Designing a minibinder against a DUF2147 domain-containing protein

This site on a DUF2147 domain-containing protein from Methylobacterium posed a problem of mixed chemistry. Its strands and adjoining loops placed small and aromatic side chains among acidic and basic ones, so a binder had to cover nonpolar surface without stranding charged groups away from water.

Target sequence: MRSVLIALALISAATPAAAELWPTASTGWRFAMTVPSGPGRQRYGYVDAEAHPPGGWIVTVTCGEESTTDGRVLSRYVGKGTSTRGASPGFGGQWDWRGGRLAGSFVITQSMKHPHELRLPGEFTAPECPRRGMGDLSTGD

Starting binder, a helical design of 64 residues: SEEDIERILFTKFLIRHYKKFKKAGDKKNAKFYKKLALRVIKSAEEEGINVEEYKKMKEEVLSI

A model of the two together, with the target as the first chain:
């Protein structure tokens, strides 16, 4: 599929632009977002997804709060879990914090209008995480 | 706008993480945050928002 898209771009009269890849079933990915959490503070969340074929990803979820003035980390929580491409377009997953405390879940919503759009809505249920906002997906490779 | 300010703060978050991982010698994470910072900056430049602020951030990323 990736090769077909590249080949079609190379047939065109114009120099093909390099496109940032959308994750396949075998591709790791990362998603990061921040939202304001008070004066001079923002809550951050990121998901680091390692491909675990045939059916999904093992994820590390990191959330916390930082100063927007100097980036000082006010809190940091790390957990592990899994992610799949669910019935809803995009990615969904669940994790537990390190030590097995309180599970959380996340959803990253794929754009139906622009299916390879990398700036996407994200939601996290855990209070340590940004609740809802826009984030950015990357394959990193 | 409020959304535009949030995007600047997110971009600064990415740049701080790039600096941190580069200083620590963590090449994989440094590459990720540099790539993402430059992509977010490019997107903002294409939209024509806060052009001078994003120009400064781009110069900062490339100078690291």
């Amino acid at each position: 599929m990736r090769s077909v898209l590249i080949a079609l771009a190379l047939i065109s009269a114009a120099t093909p632009a390099a496109a940032e890849l959308w994750p396949t079933a075998s591709t790791g990915w990362r998603f990061a977002m921040t939202v304001p959490s008070g004066p001079g503070r923002q809550r951050y969340g990121y998901v680091d997804a390692e491909a675990h074929p045939p059916g999904g990803w093992i994820v590390t979820v990191t959330c916390g709060e930082e100063s927007t003035t100097d980036g000082r980390v006010l809190s940091r929580y790390v957990g592990k879990g899994t992610s799949t491409r669910g019935a809803s377009p995009g990615f969904g997953g669940q994790w537990d914090w390190r030590g097995g405390r309180l599970a959380g879940s996340f959803v990253i919503t794929q754009s139906m209008k622009h299916p390879h759009e990398l700036r996407l809505p994200g939601e996290f249920t855990a209070p340590e995480c940004p609740r809802r906002g826009m984030g950015d997906l990357s394959t990193g490779d | 706008s409020e959304e535009d300010i949030e995007r600047i703060l997110f971009t600064k978050f990415l740049i701080r993480h790039y600096k941190k991982f580069k200083k620590a010698g963590d090449k994989k994470n440094a590459k990720f945050y540099k790539k993402l910072a430059l992509r977010v900056i490019k997107s903002a430049e294409e939209e024509g928002i806060n052009v001078e602020e994003y120009k400064k951030m781009k110069e900062e990323v490339l100078s690291i």

All structures and binding changes described here were predicted by computation, not observed in experiments. Each design was made from the parent sequence, meaning the best one up to that point.

The first design carried p.Phe10Leu, which was predicted to impair binding severely. In the binder's first helix, Phe10 had rested against target Ala32, Met33, Thr34 and Asp136. With leucine, the binder could not be placed reliably, suggesting that the starting interface depended on the broad ring to cover this patch of strands.

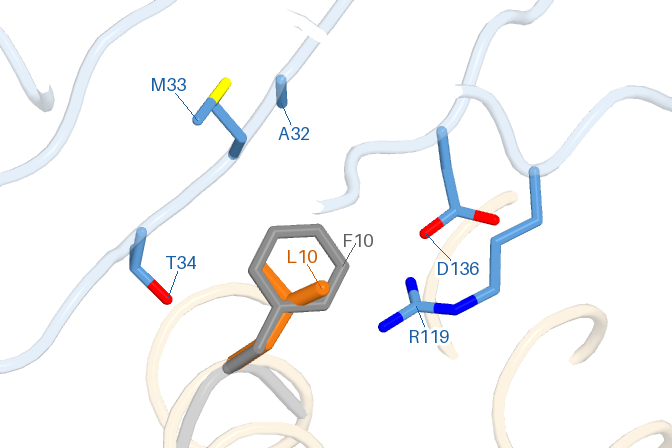
The p.Phe10Leu change overlaid on the parent pose, with the old side chain gray, the new one orange, and target residues including Ala32, Met33 and Thr34 blue. Dashes in these pictures mark polar contacts in a single prediction; a bond that most other predictions lack is treated as absent in the text.

For p.Phe32Leu, in the second helix, the predicted effect was negative. Binder Phe32 had lain against target Arg30 and Ser138, and the variant had no dependable binding arrangement. An aromatic face can pair with arginine in a way that leucine cannot, which may explain the loss.

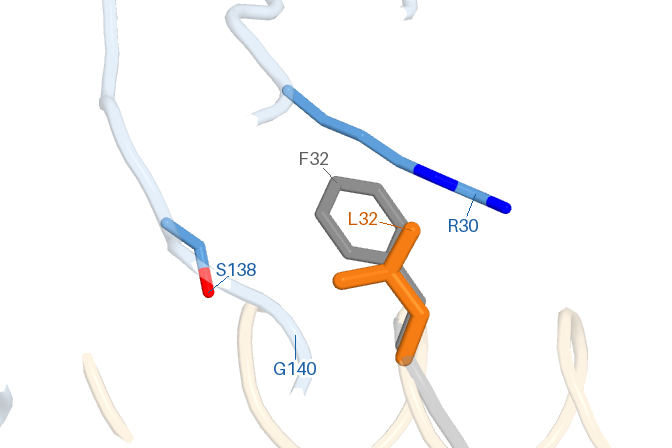
The p.Phe32Leu change on the parent pose, beside target Arg30, Ser138 and Gly140.

The change p.Lys20Arg was predicted to improve binding greatly. Lysine at this first-helix position had made no lasting contact, whereas arginine formed a hydrogen bond to the backbone of target Gly71. Its longer reach and branched set of donors probably helped it fasten onto that loop. This design became the parent sequence.

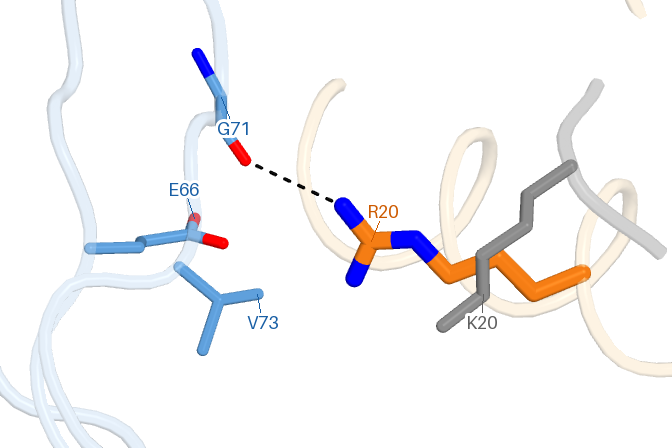
The p.Lys20Arg change with target Glu66, Gly71 and Val73.

When p.Phe10Leu was repeated with binder Arg20 in place, the predicted effect was strongly negative. The ring had still covered target Ala32, Met33, Thr34 and Asp136, and replacing it again left the binder's position uncertain. The added loop contact apparently could not compensate.

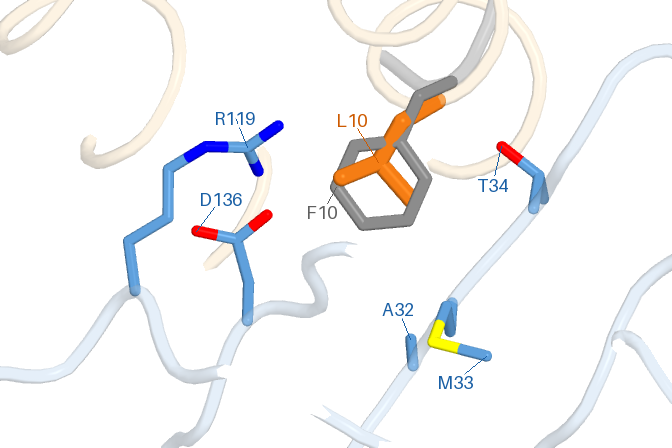
The p.Phe10Leu change among target Ala32, Met33, Thr34 and Asp136.

A design combining p.Leu9Met, p.Phe13Ile and p.Lys35Ile was predicted to impair binding greatly. In the parent sequence, Leu9 touched target Thr68, Phe13 nestled among target Thr34, Tyr44, Tyr46 and Glu66, and Lys35 donated a hydrogen bond to the target backbone at Thr139. No reliable complex emerged. Losing either the ring or the donor could have been costly, but the changes were not separated.

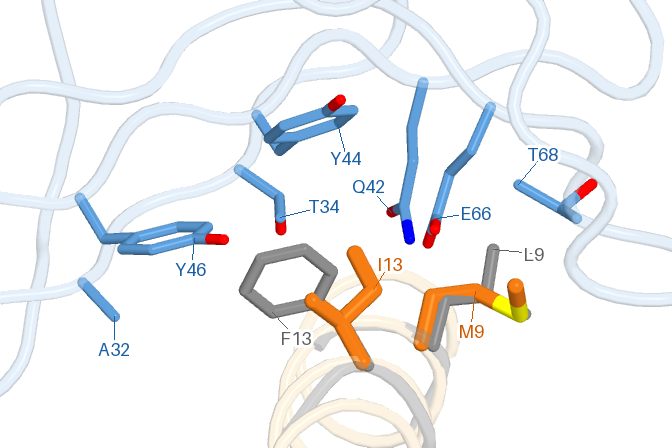
The p.Phe13Ile and p.Leu9Met changes on the parent pose, near target Thr34, Tyr44, Tyr46, Glu66 and Thr68.

Tried again in the Arg20 binder, p.Phe32Leu had a negative predicted effect. This time the complex could be interpreted: leucine kept the ring's contacts with target Arg30 and Gly140 but lost those with Ser138 and Thr139. The smaller side chain seemed unable to span the same surface.

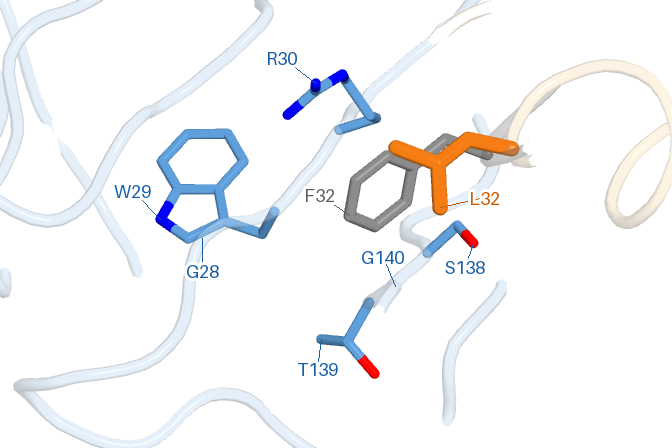
The p.Phe32Leu change with target Arg30, Ser138, Thr139 and Gly140.

Together, p.Phe10Leu, p.Tyr33Leu and p.Val40Ser were predicted to improve binding. Binder Leu10 still covered target Ala32, Met33 and Thr34, and touched Gly135 in place of Asp136. On the second helix, position 33 exchanged a hydrogen bond to target Asp48 for packing against target Tyr46. Binder Val40 had only grazed Asp136, while serine hydrogen-bonded to it.

Elsewhere, binder Arg7 settled against target Arg119, and binder His17 left target Tyr46 to pack and hydrogen-bond with Glu66. Binder Phe13 also lost Tyr46, and binder Arg39 lost its bond to the target backbone at Leu137. Since Leu10 alone had been harmful, its companions presumably compensated, perhaps by giving Asp136 a polar partner, but no single change could be credited. All three were carried forward.

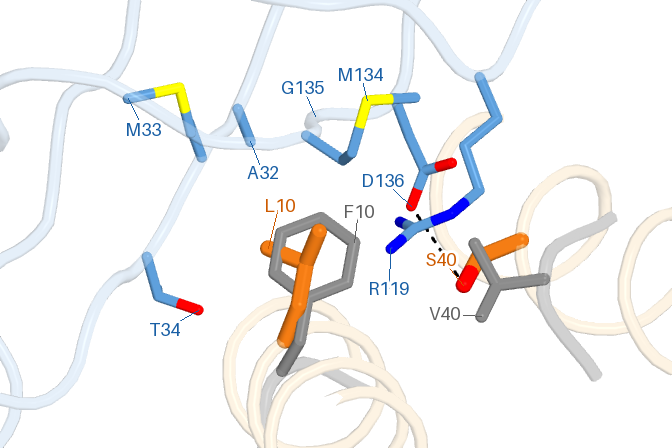
The p.Phe10Leu and p.Val40Ser changes with target Ala32, Met33, Thr34, Gly135 and Asp136.

The combination of p.Arg7Tyr, p.Arg20Asp and p.Leu36Phe had a strongly negative predicted effect. Binder Arg7 had touched target Arg119 despite their like charges, Arg20 by now held target Glu66 in a salt bridge as well as bonding to Gly71, and binder Leu36 fitted among target Arg30, Asp136, Leu137 and Ser138. The variant could not be positioned with confidence. Aspartate may have repelled Glu66, or phenylalanine may have crowded leucine's space, though the cause remained unresolved.

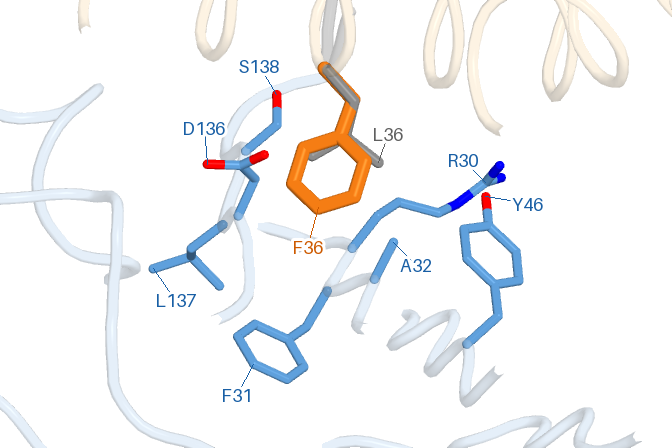
The p.Leu36Phe change on the parent pose, among target Arg30, Asp136, Leu137 and Ser138.

Near the start of the first helix, p.Glu6Met was predicted to impair binding. Both side chains leaned on target Pro36, so the contacts did not explain the difference.

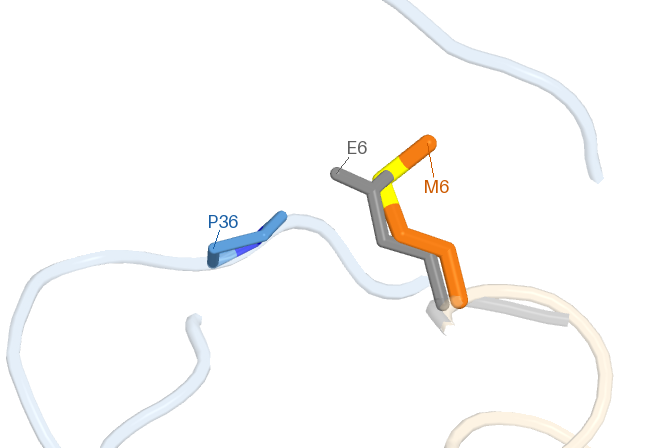
The p.Glu6Met change beside target Pro36.

With p.Arg16Ala, the predicted effect was large and negative. Binder Arg16 had formed a salt bridge with target Glu66 and rested on Gly71, while alanine made no persistent contact. The binder shifted, losing the packing of its His17 on Glu66 and of its Phe32 on target Asp141. The long, positive side chain therefore appeared to help position both helices.

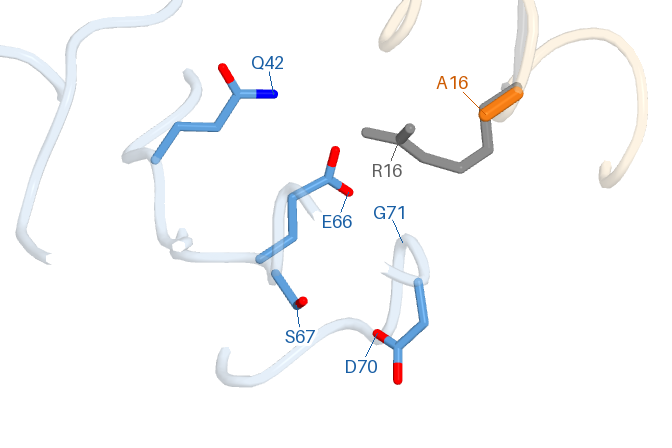
The p.Arg16Ala change with target Glu66, Ser67, Asp70 and Gly71.

The design carrying p.Asn29Asp was predicted to leave binding about the same. In the second helix, Asn29 had only brushed target Asp48, and aspartate put a like charge near it. Water may have screened the repulsion at so loose a contact. The change was not kept.

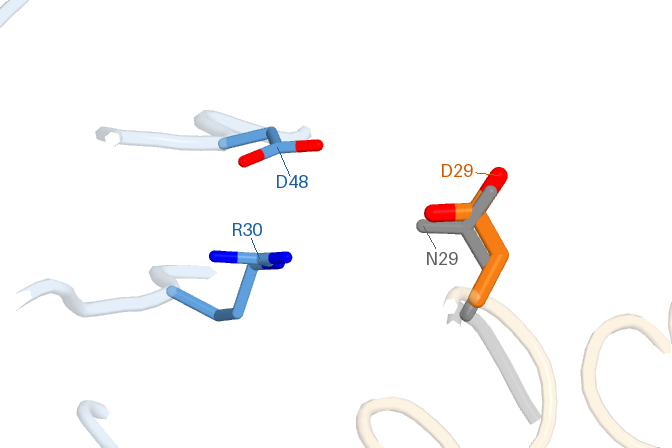
The p.Asn29Asp change near target Arg30 and Asp48.

In the first helix, p.His17Gln had a positive predicted effect. Histidine had packed and hydrogen-bonded with target Glu66, whereas glutamine scarcely reached it, and binder Ser40 gained packing against target Asp136. The local contacts did not readily explain the gain, though histidine may have been dispensable where binder Arg16 and Arg20 already engaged Glu66. This design became the parent sequence.

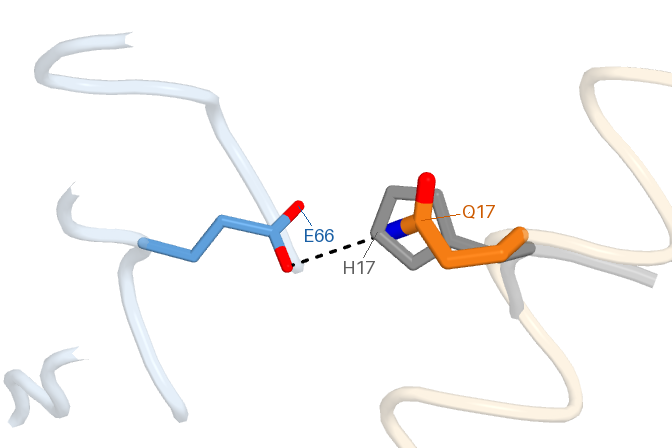
The p.His17Gln change beside target Glu66.

Introducing p.Arg16Tyr, p.Leu36Trp and p.Glu47Tyr together was predicted to impair binding severely. Tyrosine at binder position 16 removed the charge that paired with target Glu66, and tryptophan demanded more room than Leu36 had occupied against target Arg30, Asp136, Leu137 and Ser138. Either could explain why no trustworthy complex was found. Any benefit from removing the like-charge pairing of binder Glu47 with target Glu117 was hidden.

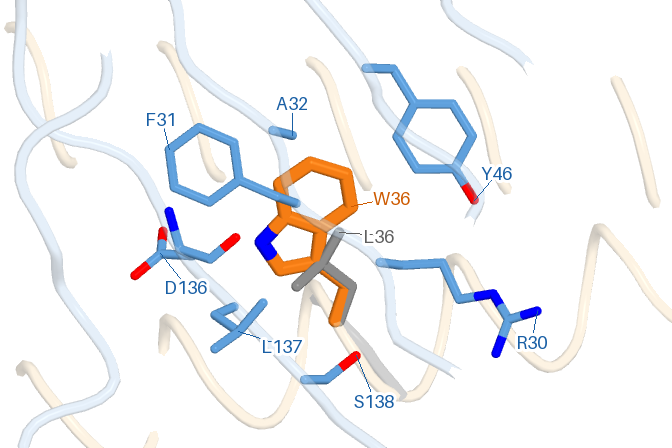
The p.Leu36Trp change on the parent pose, among target Arg30, Asp136, Leu137 and Ser138.

The predicted effect of p.Phe13Tyr was strongly negative. Binder Phe13 had sat against target Thr34, Tyr44 and Glu66, and adding just a hydroxyl left the binding arrangement uncertain. The ring's tip probably lacked the room or the hydrogen-bond geometry to accommodate a polar group.

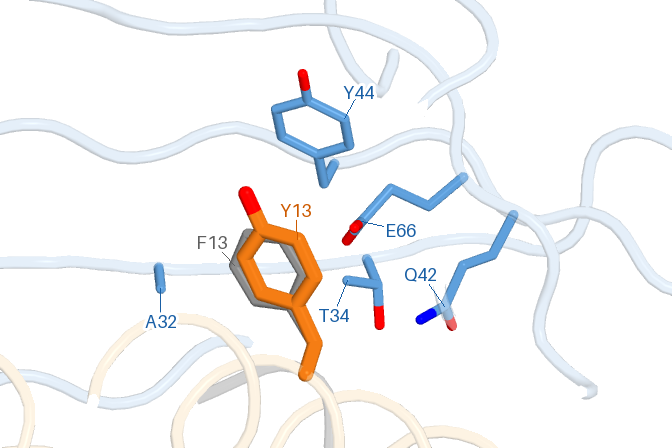
The p.Phe13Tyr change on the parent pose, with target Thr34, Tyr44 and Glu66.

For the charge reversal p.Glu3Arg, the predicted effect was roughly neutral. Binder Glu3 had made only glancing contact with target Arg119, and arginine found no regular partner, consistent with a position at the fringe of the interface. The parent sequence was retained.

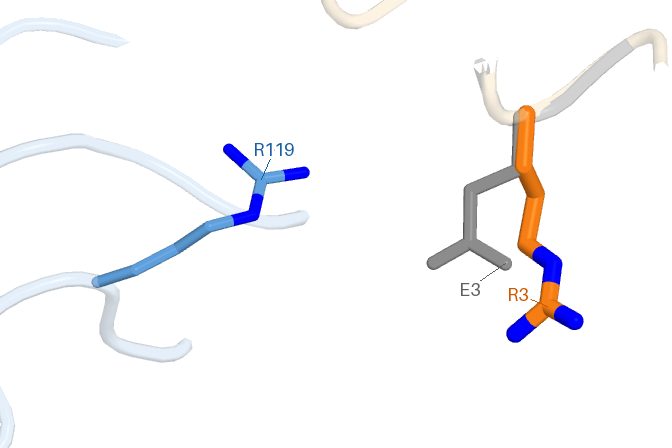
The p.Glu3Arg change near target Arg119.

The change p.Arg20Val was predicted to impair binding. Short, nonpolar valine supplied neither the salt bridge to target Glu66 nor the hydrogen bond to the Gly71 backbone. Binder Phe32 traded target Asp141 for Asp48, and binder Lys35 gained a bond to the Asp141 backbone, but these adjustments apparently did not make up for the arginine.

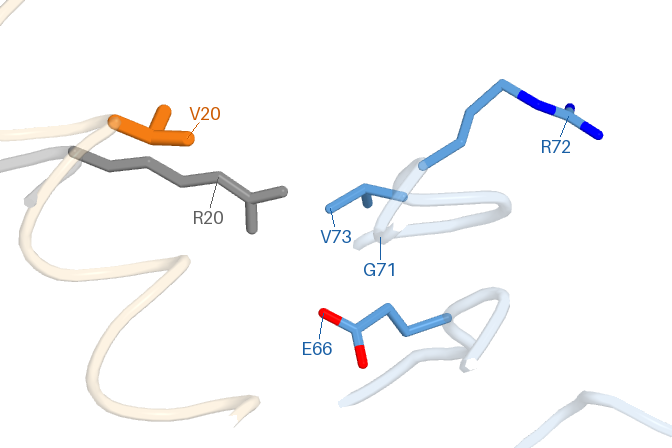
The p.Arg20Val change with target Glu66, Gly71, Arg72 and Val73.

With p.Leu33His, predicted binding was essentially unchanged. Histidine lay against target Tyr46 as leucine had. That tyrosine also gained packing from binder Phe13 and Phe32 and a hydrogen bond from Gln17. Meanwhile, binder Leu10, Phe32 and Lys35 lost their respective contacts with target Gly135, Asp141 and Thr139. Gains and losses seemed to cancel, and leucine stayed.

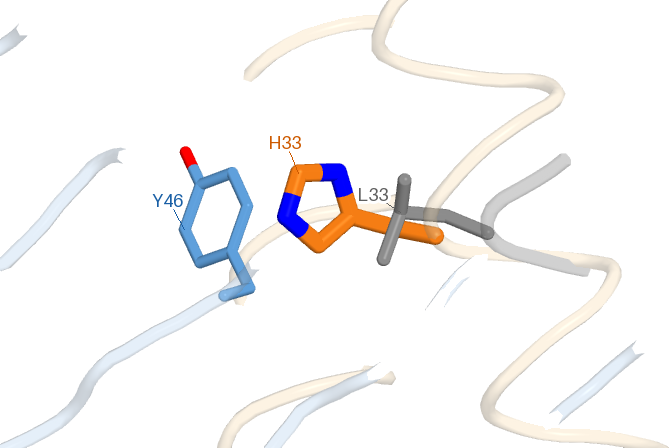
The p.Leu33His change beside target Tyr46.

The best design overall carried p.Phe10Leu, p.His17Gln, p.Lys20Arg, p.Tyr33Leu and p.Val40Ser. Its interface was modelled with confidence, and the changes together were predicted to improve binding greatly over the start.

Final binder sequence: SEEDIERILLTKFLIRQYKRFKKAGDKKNAKFLKKLALRSIKSAEEEGINVEEYKKMKEEVLSI

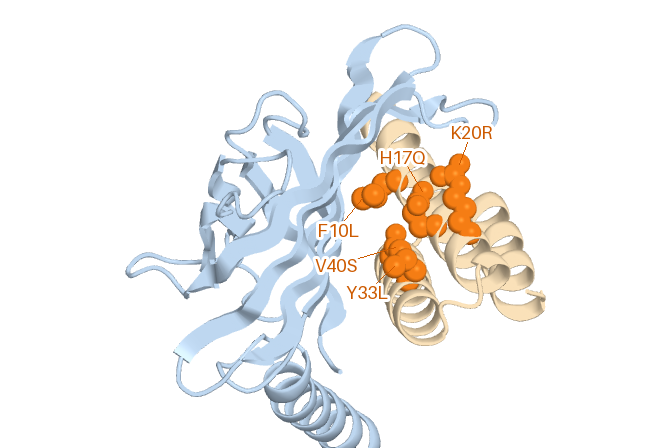
The whole final complex, with the target pale blue, the binder pale orange and the side chains that differ from the start as orange spheres.

On the binder's first helix, the predictions favored arginines at positions 16 and 20 to engage target Glu66 and the Gly71 loop, phenylalanine at 13 against target Thr34 and Tyr44, and glutamine over histidine at 17. Binder position 10 supplied nonpolar cover for target Ala32 to Thr34, with leucine succeeding only alongside Leu33 and Ser40. On the second helix, they favored phenylalanine at 32 against target Arg30 and accepted leucine or histidine at 33 against target Tyr46. The best design also kept Leu36 against the target strands and offered Ser40 to target Asp136.

The predictions argued against removing either anchoring arginine, adding a hydroxyl to binder Phe13, shrinking Phe32 to leucine or replacing Glu6 with methionine. Aromatic residues at binder position 36 were suspect, although they appeared only with other changes. Charge changes at the loosely engaged binder positions 3 and 29 made little predicted difference.